The starting design is an 80-residue minibinder whose three helices all rest against a PadR-like family transcriptional regulator from Streptomyces. Every structure here is a model, and every effect on binding is computed rather than measured.

Target sequence: MSIVEGRLAKLADTGLITVAEEGPRGRKVYEITEEGRVELRRWMIDVAPRPRRDDLILRVFFLNAVSPEEARAFLSRIAEAASERHEELRELHDRIDWSDDALSVYGALALDWGLRLEAMQREWADWARTKLRDQT

Starting binder sequence: GILDEVYDYFENIMDEGFEEANFEPETEDDKKYLRALLFLYILSYKYVANLVKNGASDKEIEKAVDIFAVMMKVALAQLR

Structure prediction before any mutation:
């Protein structure tokens, strides 16, 4: 069973979404209920100042608890993953025929955020690896 | 059909994102973010389904699909 399908079913139990259609093979198409729309608007207005938790910096503090080889491998995985995600977004950017419509405007904001995030992670991880290259 | 392909595509994006993040909501803020992400998923499919029903060109449909894919991928990245 798909992860997203299980999460949608759980959310439906709260009454914020409901099944609008059932398709072949038990496929379900959901819609947002009136209560769900109220909750979405509340979430948009009630902006929390807290950023998402990111445990990367704590892991960096503890890199000396593993071998230098293990530390470099960790940094290489970060750089490689960020590079792959960056390339996926760039391919979508190049494929999309951007215009002045609302979907393009908000999509471009999301895309720019994503590209900057992945580029920063790759650049930082590559730099960090060079700082560990001479360690024994 | 085209809508079946879109459904599978969006479902795969969401499942891959959840798997990569190994995400389980822990706080109320996590639960609210997951809820908003699921709303995006639902509305993305509805938007594309309406384009198809209204006779939009293949190019218009592909554009919307690609933009929603961007939005989902970027929103899923916040779970990492």
């Amino acid at each position: 069973m798909s992860i997203v399908e299980g999460r949608l079913a759980k959310l439906a139990d709260t009454g914020l979404i409901t099944v609008a259609e059932e398709g072949p093979r038990g496929r379900k198409v959901y819609e947002i209920t009136e209560e769900g729309r109220v909750e979405l608007r509340r979430w948009m207005i009630d902006v929390a100042p807290r950023p998402r938790r990111d445990d990367l910096i704590l892991r960096v503090f503890f890199l000396n608890a593993v071998s230098p080889e293990e530390a470099r491998a960790f940094l290489s995985r970060i750089a490689e993953a960020a590079s792959e995600r960056h390339e996926e977004l760039r391919e979508l950017h190049d494929r999309i025929d951007w215009s002045d419509d609302a979907l393009s405007v908000y999509g471009a904001l999301a895309l720019d955020w994503g590209l900057r995030l992945e580029a920063m992670q790759r650049e930082w991880a590559d730099w960090a690896r060079t700082k560990l290259r001479d360690q024994t | 059909g085209i809508l079946d392909e879109v459904y599978d595509y969006f479902e795969n994006i969401m499942d891959e994102g959840f798997e990569e993040a190994n995400f389980e909501p822990e706080t109320e803020d996590d639960k609210k973010y997951l809820r908003a992400l699921l709303f995006l998923y639902i509305l993305s499919y509805k938007y594309v389904a309406n384009l198809v029903k209204n006779g939009a060109s293949d190019k218009e449909i592909e554009k919307a699909v690609d933009i929603f894919a961007v939005m989902m991928k970027v929103a899923l990245a916040q779970l990492r």

Helix 1 of the binder lies along the target's N-terminus and forms salt bridges with target R27. Helix 2 sets L38, F39 and I42 against a hydrophobic surface that includes target L8, L11, I17 and I32. Helix 3 covers a second patch around target L92, I96, W98 and L103, with charged residues along its margins. Each variant is compared with its parent, the best design up to that point, and its edits are carried forward only if it improves on that parent.

K63R on the binder leaves predicted binding about level with the parent. In helix 3, the lysine forms a salt bridge with target D101 and hydrogen bonds to S99, S104 and the backbone of D97. Arginine keeps the D101 and S104 interactions and rests against D97, but gives up the other hydrogen bonds. Either positive side chain appears to suit this acidic loop.

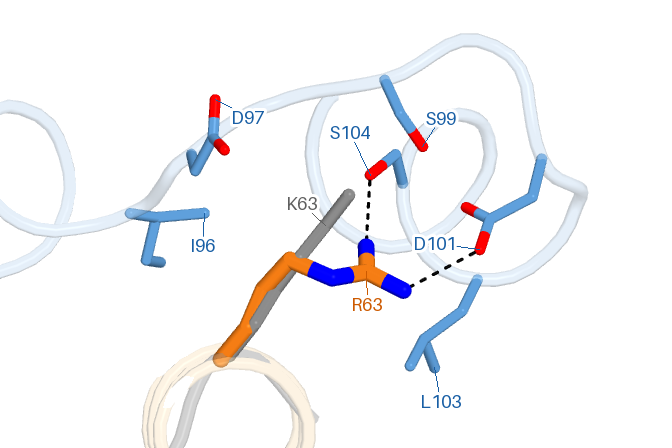
Binder edit K63R beside target D97, S99, D101 and S104, with the old side chain gray, the new one orange and target residues blue. Here and below, any dashes link polar atoms that lie close in one sampled model; a bond that most other predictions lack is treated as absent in the text.

For this binder, K73R is predicted to be essentially neutral. Further along helix 3, arginine preserves the salt bridge to target E88 and shifts its packing from L92 to L89. Both residues offer a charged tip on a long aliphatic stem, which probably makes them interchangeable here.

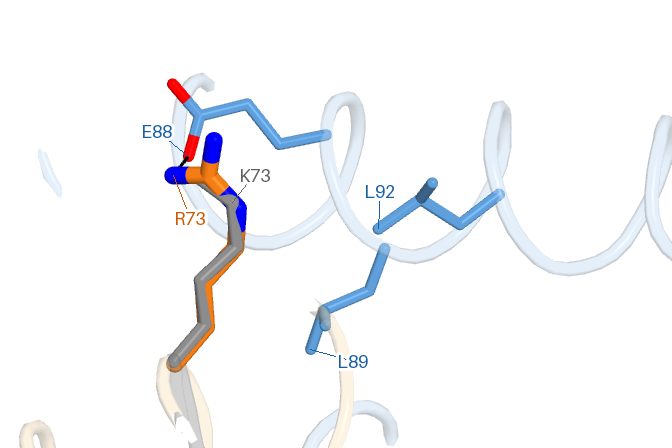
Binder edit K73R with target E88, L89 and L92.

Were the binder to take on D8Q, little change in binding would be expected. This helix 1 position trades its salt bridge with target R27 for a hydrogen bond, and binder K59 loses touch with target D97. A neutral partner seems adequate for R27, perhaps because exposed ion pairs gain little in water.

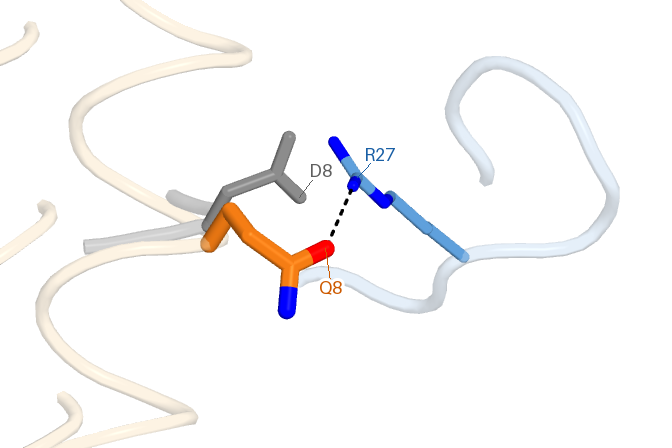
Binder edit D8Q next to target R27.

With D4Y, D8Y, D15I and K46Q on the binder, modeled binding stays roughly flat. The tyrosines replace salt bridges to target R27 with packing on P24 and, for Y8, on R27 itself, while binder E11 takes over the pairing with that arginine. I15 touches target S2 but cannot supply the aspartate's hydrogen bonds to the N-terminus. In helix 2, Q46 removes a positive charge near target R37. Gains and losses may cancel, and the parent stands.

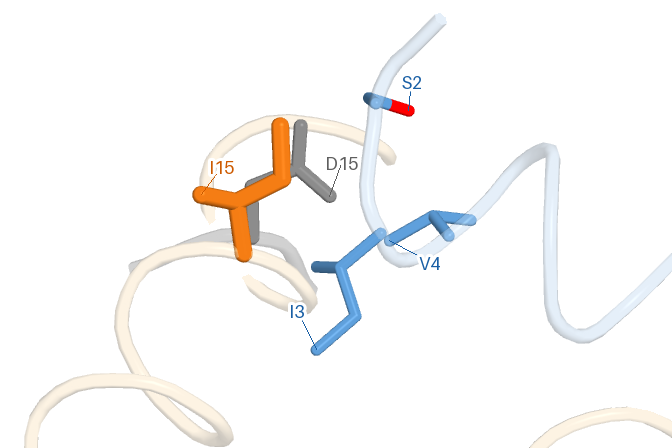
Binder edit D15I against target S2, I3 and V4.

The combination of E26V, K53L, I67G and K73I is predicted to hinder binding severely. The variant cannot be placed reliably on the target, so only the former contacts offer clues. Binder E26 and K53 merely graze the target in the parent, whereas K73 pairs with target E88 and I67 nestles against I96, W98 and L103. Glycine at 67 removes that hydrophobic side chain and may destabilize helix 3. It is a plausible cause, though the edits are not tested separately.

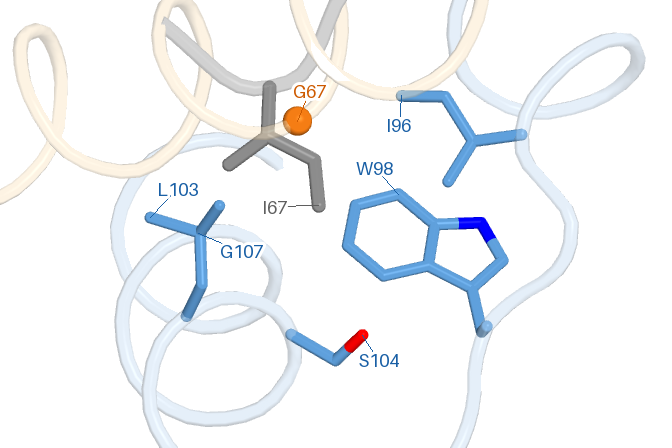
Binder edit I67G, laid onto the parent's pose, with target I96, W98 and L103.

Adopting D8N, D15K, R35F and F39L would leave computed binding much as it is. N8 hydrogen-bonds to target R27, while K15 largely withdraws from the target's N-terminus. In helix 2, the smaller L39 holds target I32 and L40 but lets go of L11, I17 and G36. F35 sacrifices the salt bridge to target E39 and spreads over L11, L16, G36 and L40, so the new ring may cover some of the surface the old one vacates.

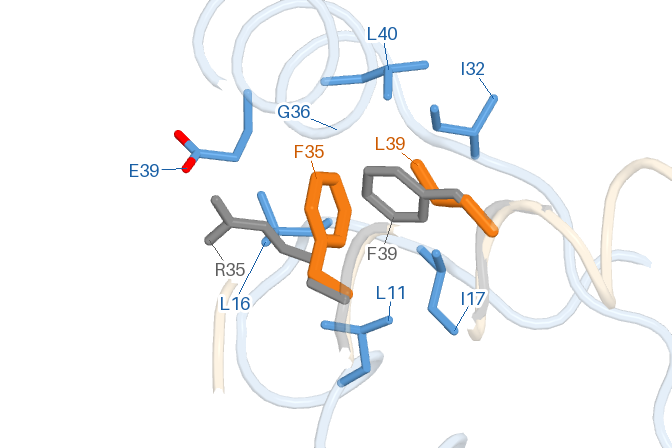
Binder edits R35F and F39L among target L11, L16, I17, I32, G36, E39 and L40.

K59R on the binder has no clear effect on predicted binding. The helix 3 lysine packs and pairs with target D97, whereas arginine only brushes it. The salt bridge from binder D29 to target R50 also disappears, suggesting that these peripheral pairs contribute little.

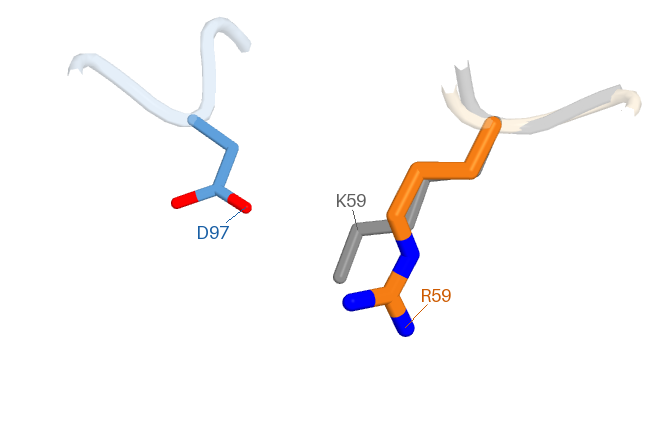
Binder edit K59R near target D97.

For this binder, F23K, I42G, Y47Q and D66N together are close to neutral in the model. Loop residue K23 loses the backbone hydrogen bond to target R7, G42 abandons most of the packing on L8, I17, Y30 and E31, and Q47 leaves L103. N66 stays against target L92 and I96 without the salt bridge to R95. Elsewhere, binder E11 and D30 pair with target R27 and R52, and binder Y33 meets W43. These gains may compensate, but the contacts do not fully explain why so much lost packing is tolerated.

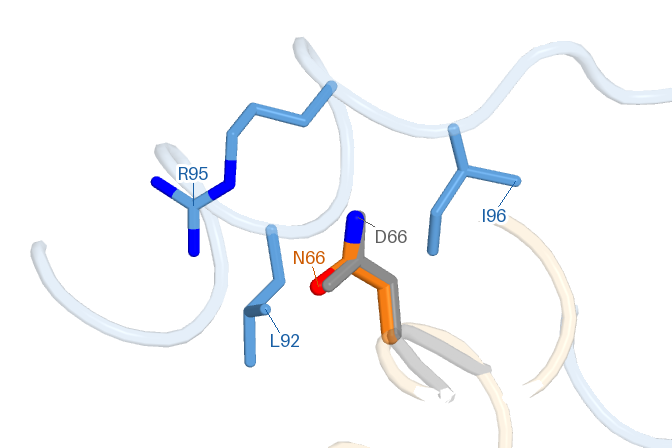
Binder edit D66N with target L92, R95 and I96.

Were the binder to take on L34E, the predicted result would be an improvement in binding. Leucine at this helix 2 position simply lies against target R7, while glutamate forms a salt bridge with it, joining binder E24. Because the edit is made alone, the gain belongs to it, most likely through charge complementarity. This variant becomes the parent.

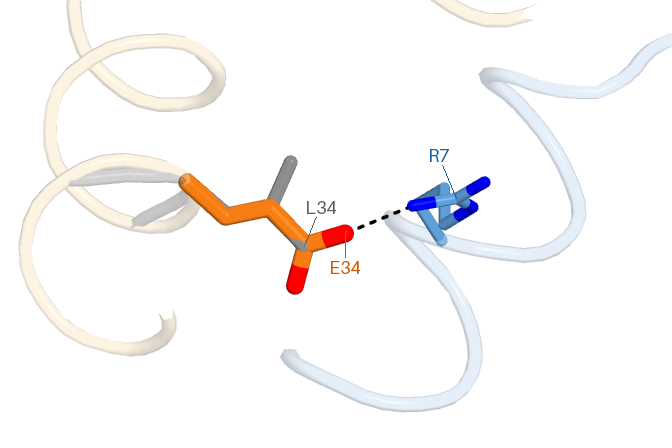
Binder edit L34E beside target R7.

E11R, E19Q, E20D and L38V on the binder bring predicted binding down from the new parent. In helix 1, R11 escapes the glutamate's proximity to target E5, but loses a hydrogen bond to S2 and brings a positive charge near R27. Positions 19 and 20 have little or no contact before or after. The shorter V38 keeps target L8 and L11 but no longer reaches R7. Either repulsion or thinner packing could account for the decline.

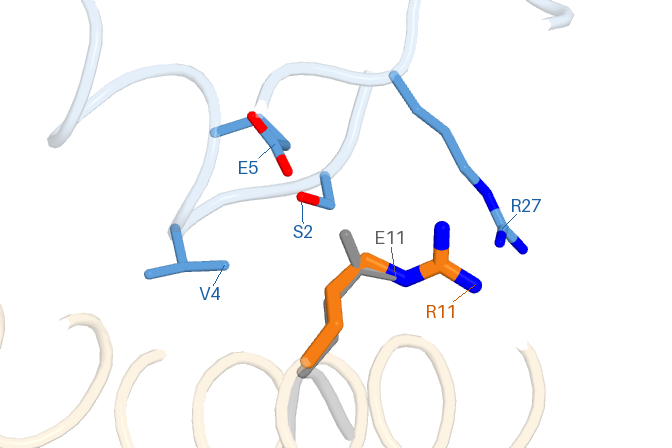
Binder edit E11R among target S2, V4, E5 and R27.

The set T27D, K63R, A77S and Q78F is computed to be about neutral for binding. Loop residue D27 gains a salt bridge to target R53, and R63 here retains the lysine's polar network. Near the end of helix 3, S77 only skims target L117 and E118, while F78 settles against R52 and W113. Binder R35 loses its pairing with target E39 and binder V74 its contact with A110, which may offset the additions.

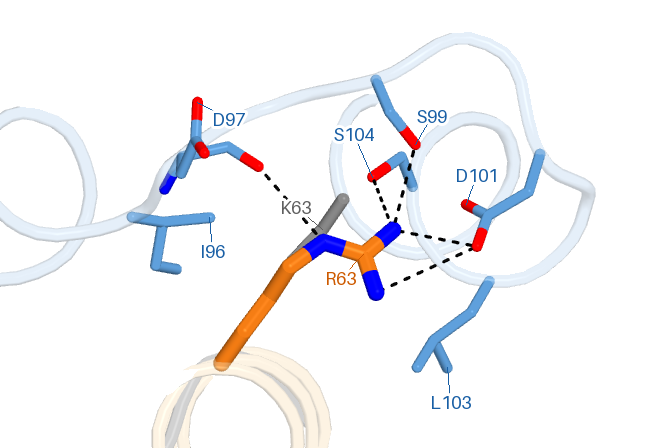
Binder edit K63R with target D97, S99, D101 and S104.

Introducing Y7L, E20P, Y41I and V70L would produce no appreciable change in modeled binding. L7 still leans on target R27 but, lacking a hydroxyl, drops the hydrogen bonds to E5 and the K28 backbone. P20 remains away from the interface, and I41 keeps target V4 while losing L8. L70 stays on target L111 and exchanges L92 for W98 and A110. These hydrophobic contacts appear to allow some variation in shape.

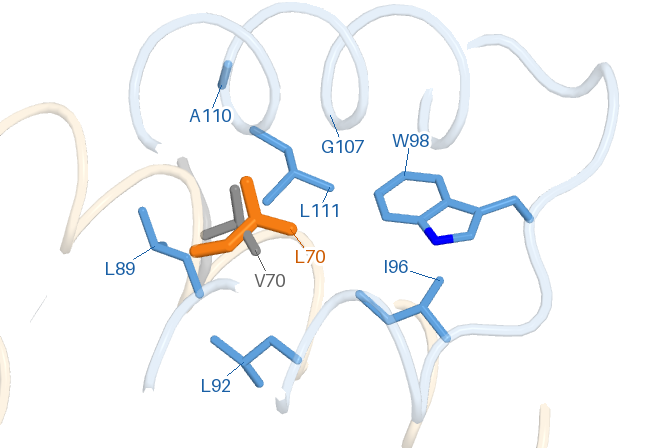
Binder edit V70L among target L92, W98, A110 and L111.

With E34P, F39W, F68M and A77L on the binder, predicted binding falls below the parent's. P34 removes the salt bridge to target R7, and binder E24 loses its own as well; proline may also distort helix 2. The bulkier W39 keeps target I32 and L40 but moves from L11, I17 and G36 toward L16 and E39. M68 preserves contact with target L103, and L77 adds packing on L117 and E118. Given the earlier result for L34E, losing the glutamate is a likely contributor.

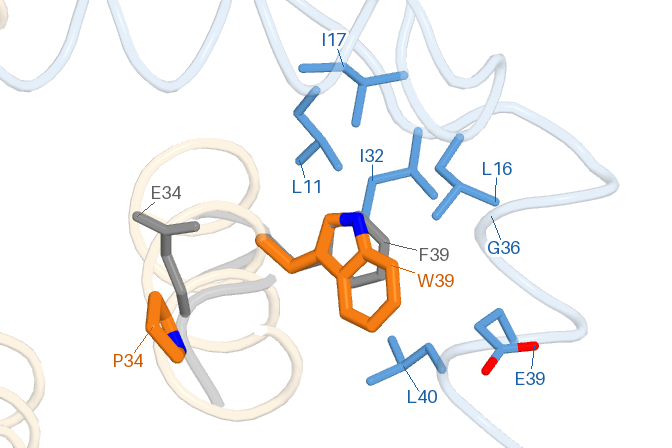
Binder edits F39W and E34P, with target L11, L16, I17, I32, E39 and L40.

For this binder, M71S is expected to make little difference to binding. The helix 3 methionine rests on target Y106, whereas serine just approaches A110, and binder K73 slips off target L92. A new backbone hydrogen bond from binder D4 to target R27 may compensate, or the methionine may simply contribute little.

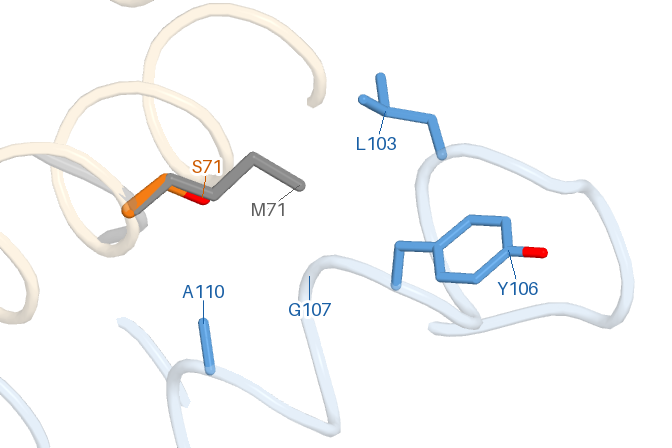
Binder edit M71S near target Y106 and A110.

Were the binder to carry R35K, predicted binding would be practically unchanged. Lysine reproduces the arginine's packing on target L11 and L16 and its salt bridge with E39, so the guanidinium group seems to offer nothing special here.

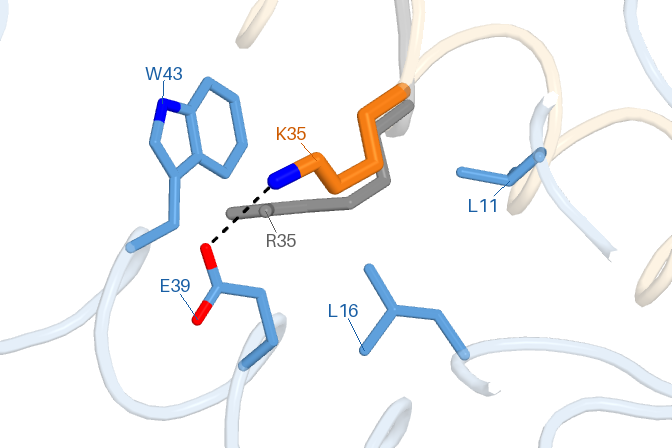
Binder edit R35K with target L11, L16 and E39.

Y33H, L38I, Y45L and A64S on the binder lower computed binding relative to the parent. H33 moves from target W43 to R52, L45 loses the tyrosine's contact with V29, and S64, like alanine, scarcely meets L103. I38 retains target L8 and L11 but loses R7, as valine did, and binder F39 comes away from target L11. Both variants with a β-branched residue at 38 are predicted to be weaker, which hints at a preference for leucine, although each carries other edits.

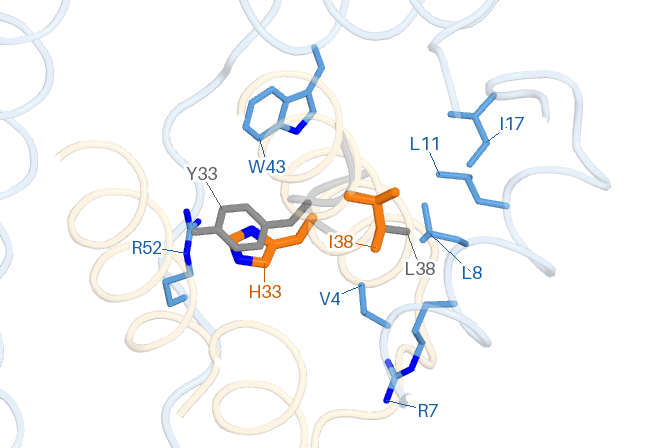
Binder edits L38I and Y33H with target R7, L8, L11, W43 and R52.

For this binder, M14F, K63R, D66L and A77E together are predicted to help binding. F14 rests on target V4, as methionine does, and R63 keeps its links to D101 and S104. L66 packs against target I96 and R95, losing L92 and the salt bridge, but binder E62 now pairs with R95. Where alanine hardly reaches the target, E77 packs and forms a salt bridge with R85, despite lying near target E118. K63R was neutral on its own, so the gain plausibly comes from the other edits, though none is isolated. All four are retained.

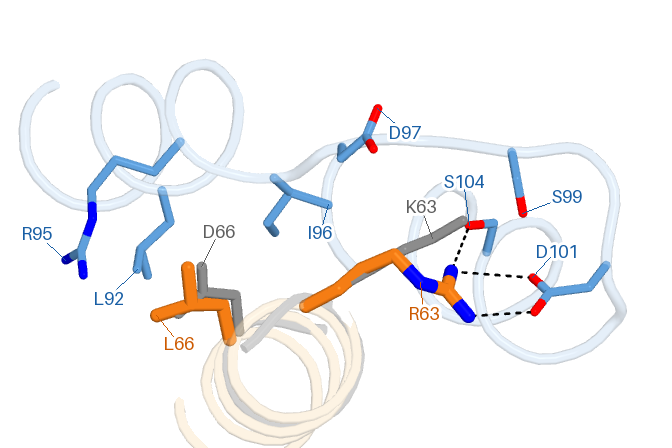
Binder edits K63R and D66L with target R95, I96, D97, D101 and S104.

This variant is the best overall. It differs from the start by M14F, L34E, K63R, D66L and A77E, has a confidently modeled interface, and is predicted to bind far better.

Final binder sequence: GILDEVYDYFENIFDEGFEEANFEPETEDDKKYERALLFLYILSYKYVANLVKNGASDKEIERAVLIFAVMMKVALEQLR

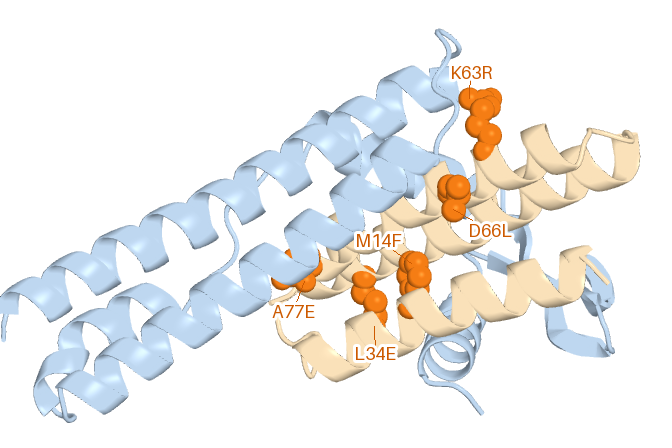
The final complex, with the target pale blue, the binder pale orange and the side chains that differ from the start as orange spheres.

For this target, the predictions favor a binder that covers both hydrophobic patches and meets the surrounding arginines with acidic side chains. On helix 2, leucine at 38 and a hydrophobe such as phenylalanine at 39 cover target L8, L11 and I32. On helix 3, I67, V70 and V74 cover the surface running from target L89 to L111, with leucine also tolerated at 70. The best-supported choice is glutamate at 34, facing target R7. Glutamates at 62 and 77, facing target R95 and R85, accompany F14 and L66 in the best design, without separate evidence for each. Lysine and arginine serve equally at binder positions 35, 63 and 73, opposite target E39, D101 and E88, and position 8 tolerates neutral residues.

The predictions argue against glycine at 67, proline at 34, β-branched residues at 38 and arginine at 11 near target R27, although each of these cautions rests on variants with several simultaneous edits.